# Reading a nanobody interface on phosphoribosylanthranilate isomerase

A tryptophan on a β-strand, accompanied by leucines, an isoleucine and an alanine, marks this site on phosphoribosylanthranilate isomerase from Cytophagales. Our binder is a nanobody. Every structure and binding effect here is computed; none is measured.

Target sequence: MVRGINNLSDARYCAGMGADSLTFRLDPAFADYLTPEAVQELSGWVAGVQLIGEFDTLPMEEINTLVQKCGLHAVLLHRRRPADELAQLTVPALKLTPWVQDMMPEDVDLRFREQAPHYLGFVLATPPSPLPNAAELLRLTEQARTYPVWLGAGFSPDNLRGFVEKVRPAGIVLQGGDEIKPGLRDFDEMEAVFEQLEEE

Starting nanobody: QWQLVESGGGLVQAGGSLRLSCTASGFLVSRATMGWYRQTAGNEREWVALISTGGITDYADSVKGRFTISRDNAKNTVYLQMNSLKPEDTAVYYCTAHAIGPRGEFYKYWGQGTPVTVSS

Structure prediction before any mutation:
């Protein structure tokens, strides 16, 4: 999963490198949101990837309209939604779950349990650093056995295969987004990760 | 090929019970979020019950305490046990699944529906 795709070149690059899914920020509440027309145009130029819309405060009726317009395969919801709203979705919903370093293990488990029937799975938001400690890694491993979980931390190109075999997440998360400077995006790290995934 | 096959619907008197079954093929019910919805004529589909991949259940308020969702992973089947049935429970009942395919594909499936009529 590559989150926060905002242009065609990055979408095609990630699809060509073997990304399973791309996410697009389709809610006007996001500072860097991408218009539905841009996503619709972009979707015509990529193949073999799942298209995921990220949403924050947008009403569910509008989300359903965008699902149809943009051909989304799933949605990633930043906010908790009432069960009746989630029941109206025509595609699976994923929940963005904060990874807060000081959050107690029981509070994380409670969030998963309260929402689990209404979501297909969970995407753990990752801070830029640090890596999870041994206790956090054990908790993530237990949660990944119970729920589909996508993770953006706890791995590097060097340990990726060991991490995937031990934790068995539903997938890994890489960050896309706007370039700050040409060539300073994480493409070198992404390429290293994709190369490790190609190895037997 | 992915399929959901429902059974167990029919006519029952108020206060009676029915057990709906939904057998999946092409995927494991233990690796999907399974659910039941119902629809009365002229209305939108109403959520009834869900069971997560981890076995966590939730119910609409209108059926809490009367209906139970469960699954049998060995038979790849999900059940809806409906007790203390009321005429308001008369609807077409649909089985649903949210699943992830082998290549990370996202799917949402519906059964064909099984009609339930509760007579007064």
């Amino acid at each position: 999963m590559v989150r926060g795709i905002n242009n065609l070149s990055d979408a095609r690059y990630c699809a060509g490198m073997g990304a399973d899914s791309l996410t697009f920020r389709l809610d006007p509440a996001f500072a860097d949101y991408l218009t539905p027309e841009a996503v619709q145009e972009l979707s015509g130029w990529v193949a073999g990837v799942q298209l995921i819309g990220e949403f924050d405060t947008l009403p569910m009726e509008e989300i359903n309209t965008l699902v149809q317009k943009c051909g989304l395969h799933a949605v990633l919801l930043h906010r908790r939604r009432p069960a009746d709203e989630l029941a109206q979705l025509t595609v699976p919903a994923l929940k963005l779950t904060p990874w807060v370093q000081d959050m107690m293990p029981e509070d994380v488990d409670l969030r998963f349990r309260e929402q689990a029937p209404h979501y297909l799975g969970f995407v753990l938001a990752t801070p830029p650093s640090p890596l999870p400690n041994a206790a956090e890694l054990l908790r993530l491993t237990e949660q990944a056995r119970t729920y589909p979980v996508w993770l953006g931390a706890g791995f590097s190109p060097d340990n990726l295969r060991g991490f995937v075999e031990k934790v068995r997440p539903a997938g890994i998360v890489l960050q896309g987004g706007d370039e700050i400077k040409p060539g300073l995006r994480d493409f070198d790290e992404m390429e290293a990760v994709f190369e490790q995934l190609e190895e037997e | 090929q992915w399929q959901l096959v429902e059974s167990g619907g029919g006519l029952v008197q108020a206060g009676g019970s029915l057990r709906l079954s939904c057998t999946a093929s092409g995927f494991l019910v233990s690796r999907a979020t399974m659910g039941w919805y119902r629809q009365t004529a002229g209305n939108e589909r109403e959520w009834v019950a869900l069971i997560s991949t981890g076995g966590i259940t939730d119910y609409a308020d209108s059926v809490k305490g009367r209906f139970t969702i469960s699954r049998d992973n060995a038979k790849n089947t999900v059940y809806l046990q409906m007790n203390s049935l009321k005429p308001e429970d008369t609807a077409v009942y649909y089985c649903t699944a949210h699943a992830i395919g082998p290549r990370g594909e996202f799917y949402k499936y519906w059964g064909q529906g099984t009609p339930v009529t509760v007579s007064s």

Numbering runs sequentially along each chain, without an antibody scheme. Initially, the binder's CDR3 loop covers target W150 and P92, while CDR2 meets target P117. Each step mutates the parent, meaning the best binder so far.

## 1. R103→L + F106→S

In CDR3, R103 grazes target D20. F106 rests against target Q50, I52, A74, L94, L120 and W150, and its backbone hydrogen-bonds to Q50. In this binder, the pair is predicted to reduce binding, so the parent stays. No reliable pose emerges. Serine plausibly leaves the hydrophobic patch uncovered, though either mutation could contribute.

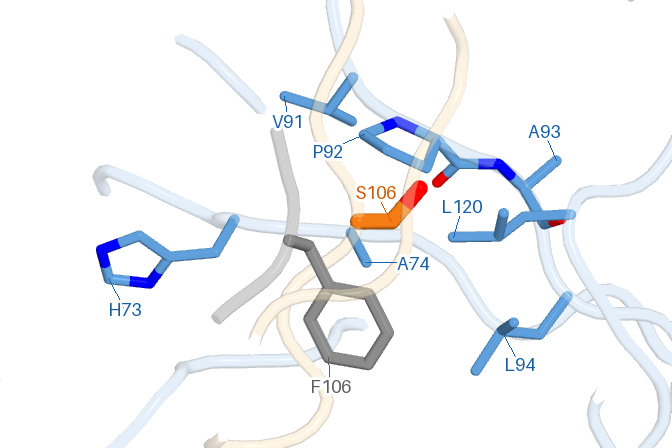
F106→S overlaid on the parent's pose near target A74, L94 and L120, with the old side chain gray, the new one orange and the target blue. Here and below, any dashes link polar atoms that lie close in one sampled model; some don't hold up in repeat predictions, and the text doesn't count them.

## 2. A99→G

A99, in CDR3, only brushes target L120. What the mutation produces is tighter predicted binding, and G99 is carried forward. Glycine lightly touches target P92 and L120, while binder T53 loses its hydrogen bond to the target T146 backbone and binder I100 leaves target P148. These contacts do not explain the gain; perhaps glycine lets the loop bend more comfortably.

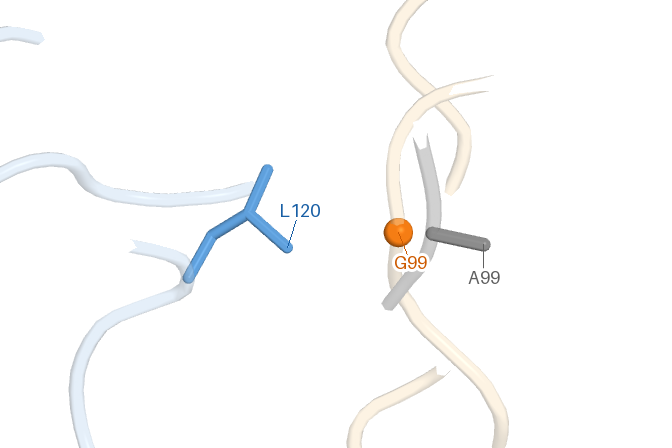
A99→G beside target L120.

## 3. H98→M + K108→Y

Both lie in CDR3. H98 now skims target P92 and L120; K108 hydrogen-bonds to the backbone of target L89 and lies against V91 and P92. The computed binding call is greatly improved, making this the parent. M98 nestles against target P92, Y119 and L120, while Y108 keeps the packing without the hydrogen bond. Flexible, nonpolar methionine seems suited to this surface, but the step does not separate the mutations.

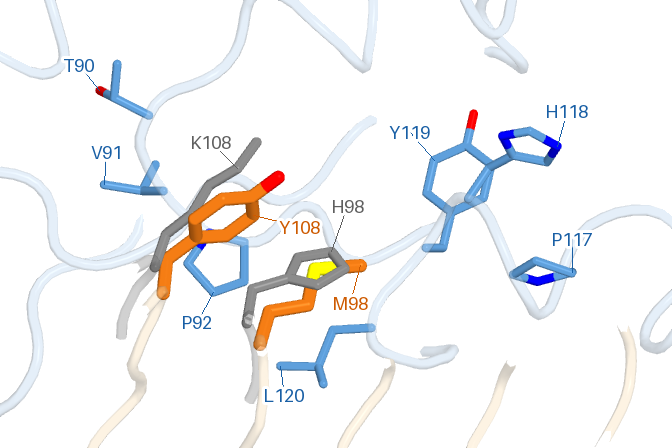
H98→M + K108→Y with target V91, P92, Y119 and L120.

## 4. T53→M + M98→E + F106→I

T53, in CDR2, grazes target T146. M98 covers target P92, Y119 and L120, and F106 fills its patch, now including target H73 and P92. In this binder, the trio sharply reduces predicted binding and is dropped. The binder cannot be placed with confidence. Burying a charge at 98 and removing the ring at 106 are both plausible costs.

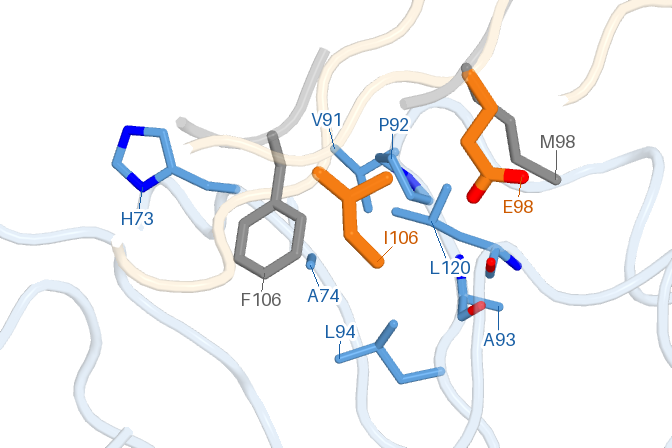
M98→E + F106→I overlaid on the parent's pose near target A74, P92 and L120.

## 5. G55→D + Y107→F + Y108→K

G55, in CDR2, has no lasting target contact. In CDR3, Y107 brushes target P92 and Y108 leans on V91 and P92. What the combination produces is tighter modelled binding, and all three are kept. The restored K108 again bonds to the target L89 backbone and lies along T90, V91 and P92. D55 makes no stable contact and F107 remains marginal, so the lysine is a tempting but unproven explanation.

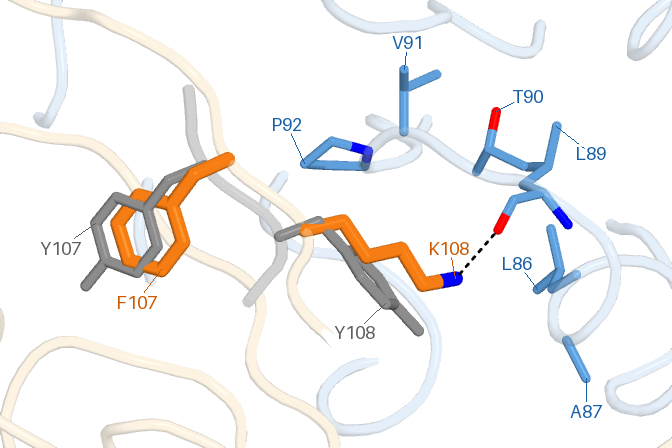
Y107→F + Y108→K beside target L89, T90, V91 and P92.

## 6. F106→L

F106 spans the patch from target H73 to W150. The predicted binding call is about unchanged, and the parent keeps phenylalanine. Leucine retains the backbone bond and packing with target Q50, plus A74, L120 and W150. Binder G104 gains a backbone bond to target Q50, while binder K108 leaves target T90. An aromatic ring is apparently optional here.

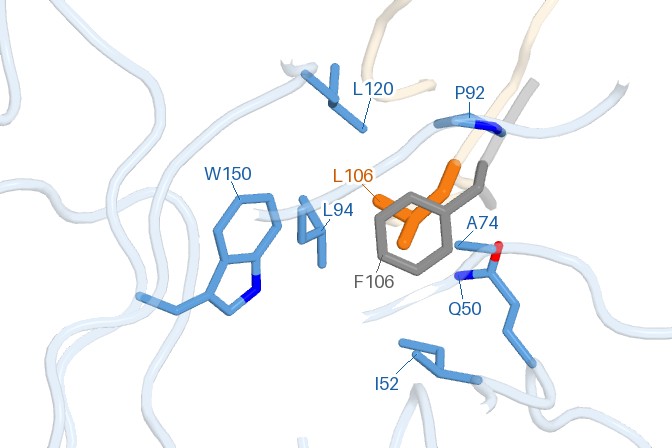
F106→L among target Q50, A74, L120 and W150.

## 7. D58→E + K108→D

D58, in CDR2, sits against target P117 and hydrogen-bonds to H118. K108 holds the target's L89–P92 loop. In this binder, the pair is expected to reduce binding greatly and is discarded. With no dependable pose, we can only infer why: aspartate cannot donate lysine's hydrogen bond, and the longer glutamate may overshoot the histidine.

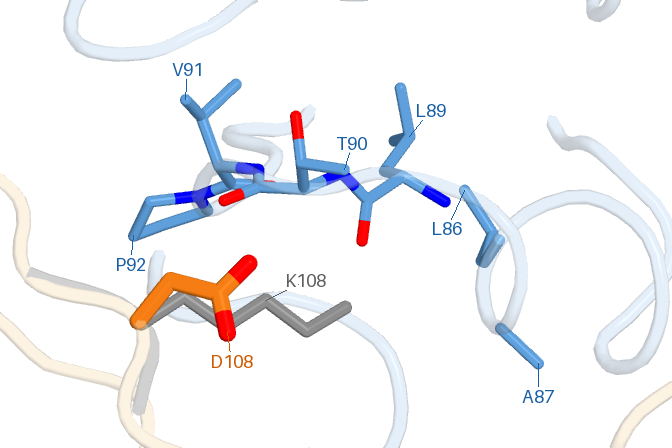
K108→D overlaid on the parent's pose near target L89, T90 and V91.

## 8. G99→I

G99 lightly touches target P92 and L120. What isoleucine produces is weaker predicted binding, so glycine stays. I99 merely grazes target L120. Binder E105 gains packing against target Q50, but binder F106 and K108 lose target H73 and T90, respectively. A branched side chain may shift the loop while adding little contact itself.

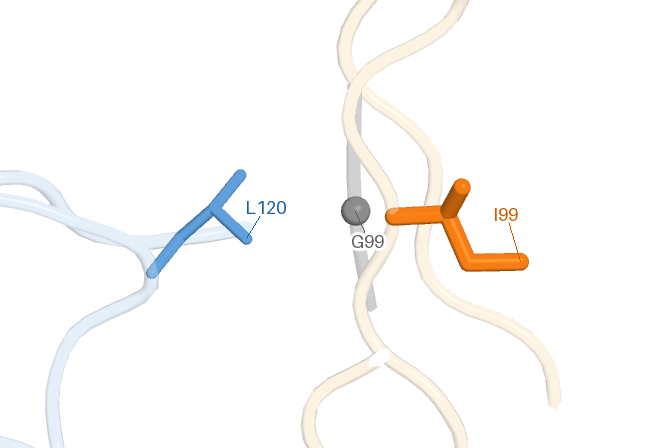
G99→I beside target L120.

## 9. T33→Q + I56→P + D58→E

T33, in CDR1, skims target P117 and Y119. In CDR2, I56 contacts target R113, P117 and Y147, and D58 bonds to target H118. The computed call is binding much weakened relative to the parent, which stands. Q33 gains a hydrogen bond to the target A116 backbone, but P56 only brushes target T146, and E58 target R113. Losing the CDR2 contacts probably outweighs the new bond.

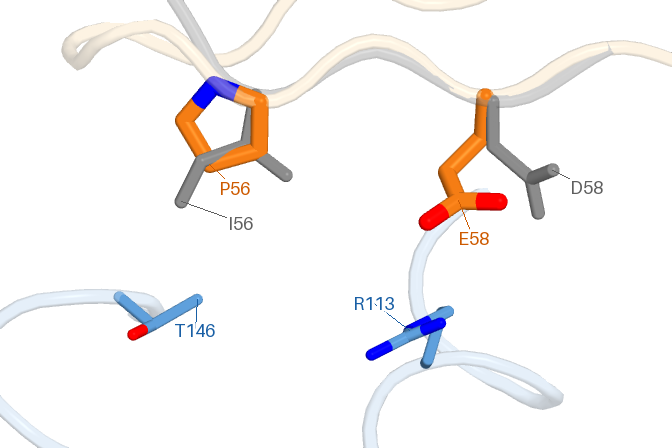
I56→P + D58→E near target R113 and T146, with the parent overlaid on the new pose.

## 10. S52→F + E105→G + K108→F

S52, in CDR2, rests on target A116. In CDR3, E105 grazes target Q50 and K108 bonds to target L89. In this binder, these mutations cut predicted binding severely, and none is kept. No trustworthy pose is available to show whether the added rings or a looser CDR3 are responsible.

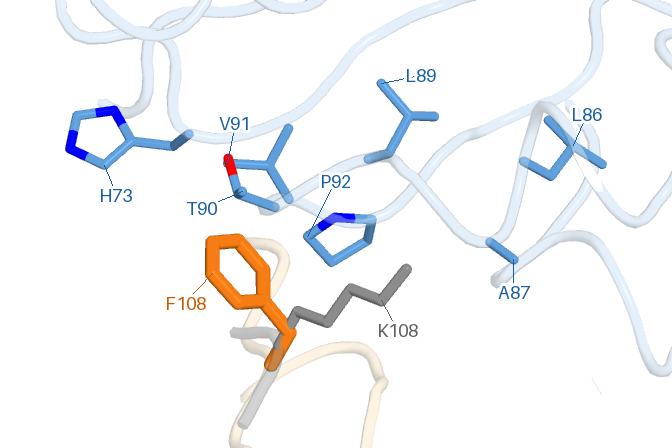
K108→F overlaid on the parent's pose near target L89, T90 and P92.

## 11. G99→L + E105→S

G99 brushes target P92 and L120, and E105 target Q50. What the pair produces is weaker modelled binding, leaving the parent in place. Both replacements make only glancing contact, yet binder M98 loses target Y119 and L120, and binder F106 loses target H73. As in step 8, bulk at 99 may disturb its neighbours.

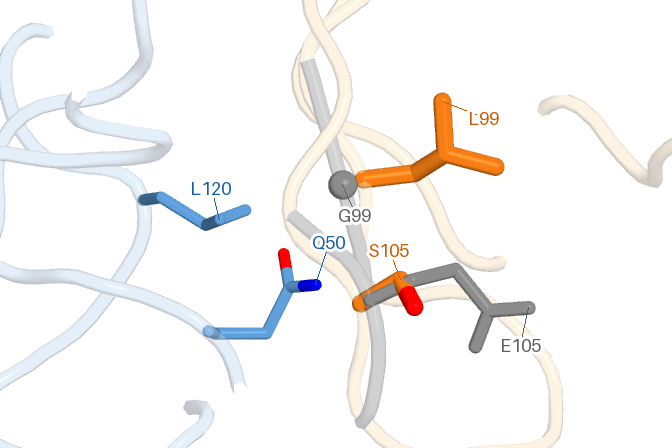
G99→L + E105→S with target Q50 and L120.

## 12. F106→W + F107→S

F106 occupies the hydrophobic patch, while F107 just reaches target P92. The predicted binding call is far below the parent's, and the pair is set aside. The pose is uncertain. Tryptophan may be too large for a space that accepts phenylalanine or leucine, or serine may remove support for the loop.

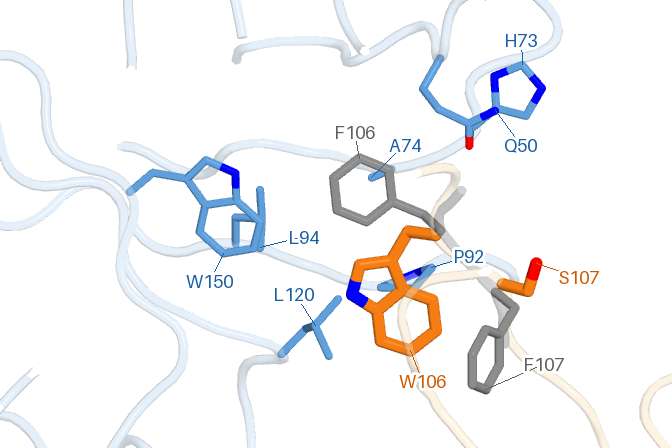
F106→W + F107→S overlaid on the parent's pose near target P92, L120 and W150.

## 13. I56→E + G99→T + E105→L

I56 lies against target R113, P117 and Y147; G99 and E105 hardly meet the target. In this binder, the trio is predicted to reduce binding steeply and is dropped. Yet E56 keeps that packing, adding a salt bridge to target R113 and a hydrogen bond to Y147, and L105 settles on target Q50. Binder M98 and F106 lose target Y119 and H73, respectively. Loop strain from threonine, or the cost of stripping water from glutamate, may outweigh these attractive contacts.

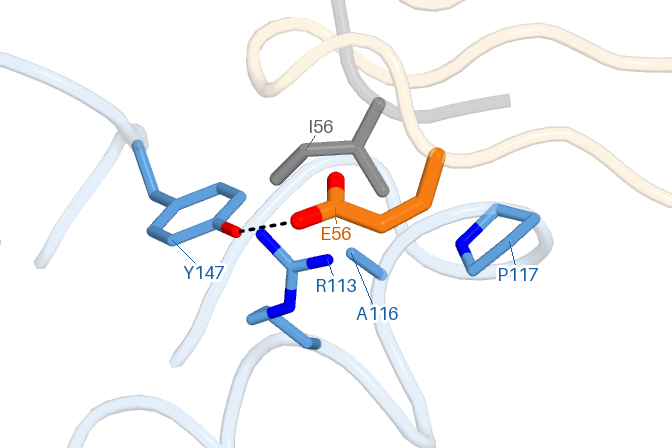
I56→E among target R113, P117 and Y147.

## 14. S52→F

Binder S52 contacts target A116. What this mutation produces alone is weaker predicted binding, so serine remains. The ring reaches target A116, P117, L120, Y147 and P148, but binder I56 loses target P117. The larger residue probably crowds CDR2: touching more of the target need not mean fitting it better.

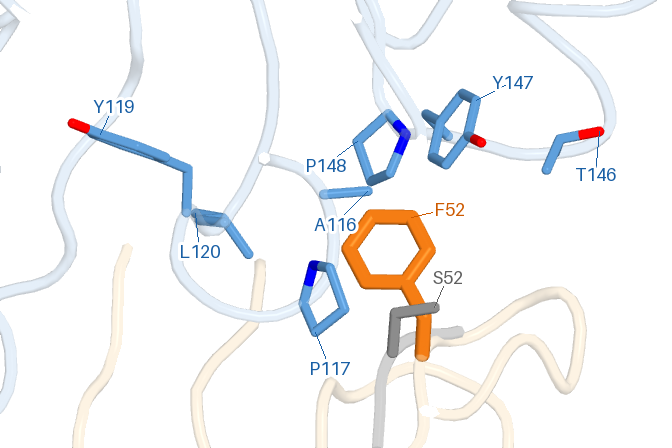
S52→F among target A116, P117, Y147 and P148.

## 15. K108→F

K108 bonds to the target L89 backbone and runs along T90, V91 and P92. The computed binding call is roughly level with the parent, which is retained. F108 covers target T90 and V91 without the hydrogen bond, so packing may compensate. This mutation alone therefore seems not to explain step 10.

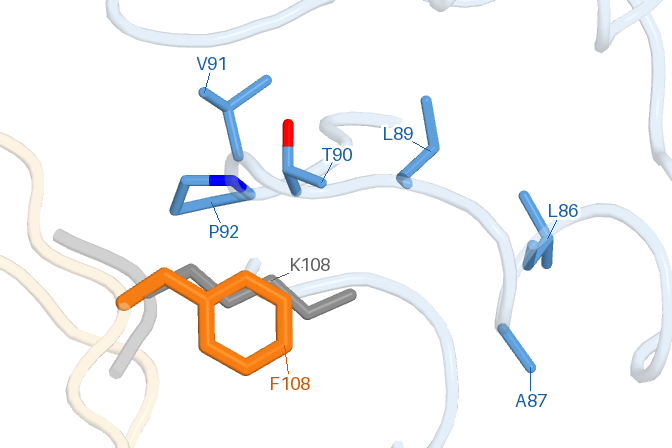
K108→F beside target L89, T90, V91 and P92.

## 16. L50→F + F106→S

Binder L50, in CDR2, rests on target P117 and H118, and F106 fills the hydrophobic patch. In this binder, the pair lowers predicted binding greatly and is discarded. S106 keeps the backbone bond to target Q50 and adds a bond to the H73 backbone, but loses the packing. F50 shifts to target A116 and P117, while binder I56 leaves P117 and binder D58 loses its bond to target H118. Both mutations plausibly contribute.

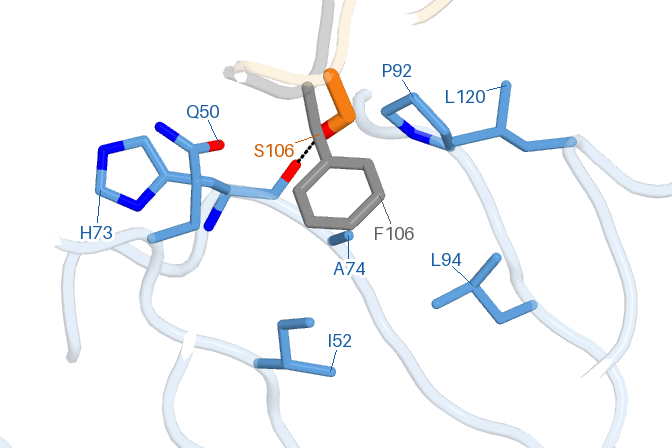
F106→S among target Q50, H73, A74 and L120.

## 17. R103→N

R103 only brushes target D20. What asparagine produces is essentially unaltered predicted binding, and the parent stays. N103 makes no persistent target contact, suggesting that this position contributes little and that F106→S was the likelier cost in step 1.

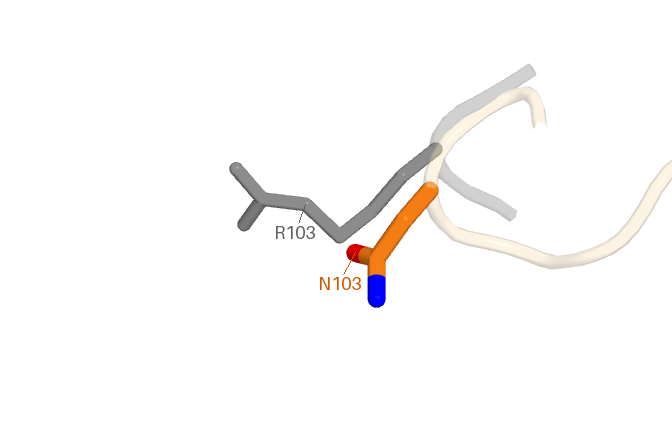
R103→N, with no target residue close enough to draw.

## What the target asks of a binder

The best design is that of step 5, carrying G55→D + H98→M + A99→G + Y107→F. It is predicted to bind far better than the start, with a confidently modelled interface.

Final nanobody: QWQLVESGGGLVQAGGSLRLSCTASGFLVSRATMGWYRQTAGNEREWVALISTGDITDYADSVKGRFTISRDNAKNTVYLQMNSLKPEDTAVYYCTAMGIGPRGEFFKYWGQGTPVTVSS

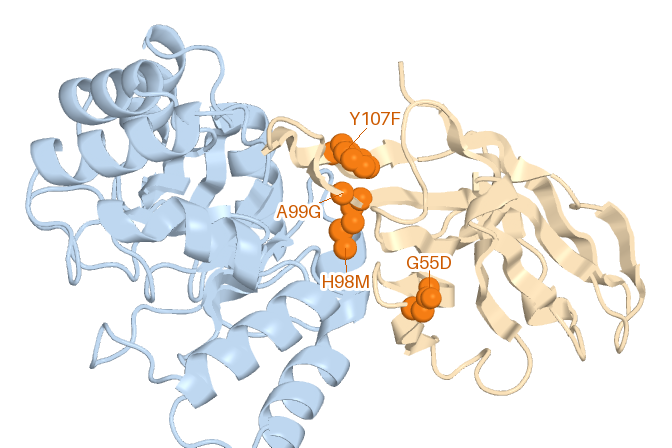
The whole final complex, with the target pale blue, the binder pale orange and side chains that differ from the start as orange spheres.

The predictions favor a hydrophobic CDR3 face: phenylalanine or leucine at 106, I100 against target L120 and W150, and probably methionine at 98. Glycine is preferred at 99. Position 108 accepts lysine or phenylalanine along target T90 and V91.

In CDR2, they favor a small residue at 52 and appear to favor keeping aliphatic L50 and I56 around target P117, with D58 bonded to target H118. Binder framework residues Y37, R45 and W47 also touch the target but are untested.

The changes to avoid, by these predictions, are bulk at 52 or 99 and, on evidence from combined mutations only, serine or tryptophan at 106, proline at 56, and acidic side chains at 98 or 108.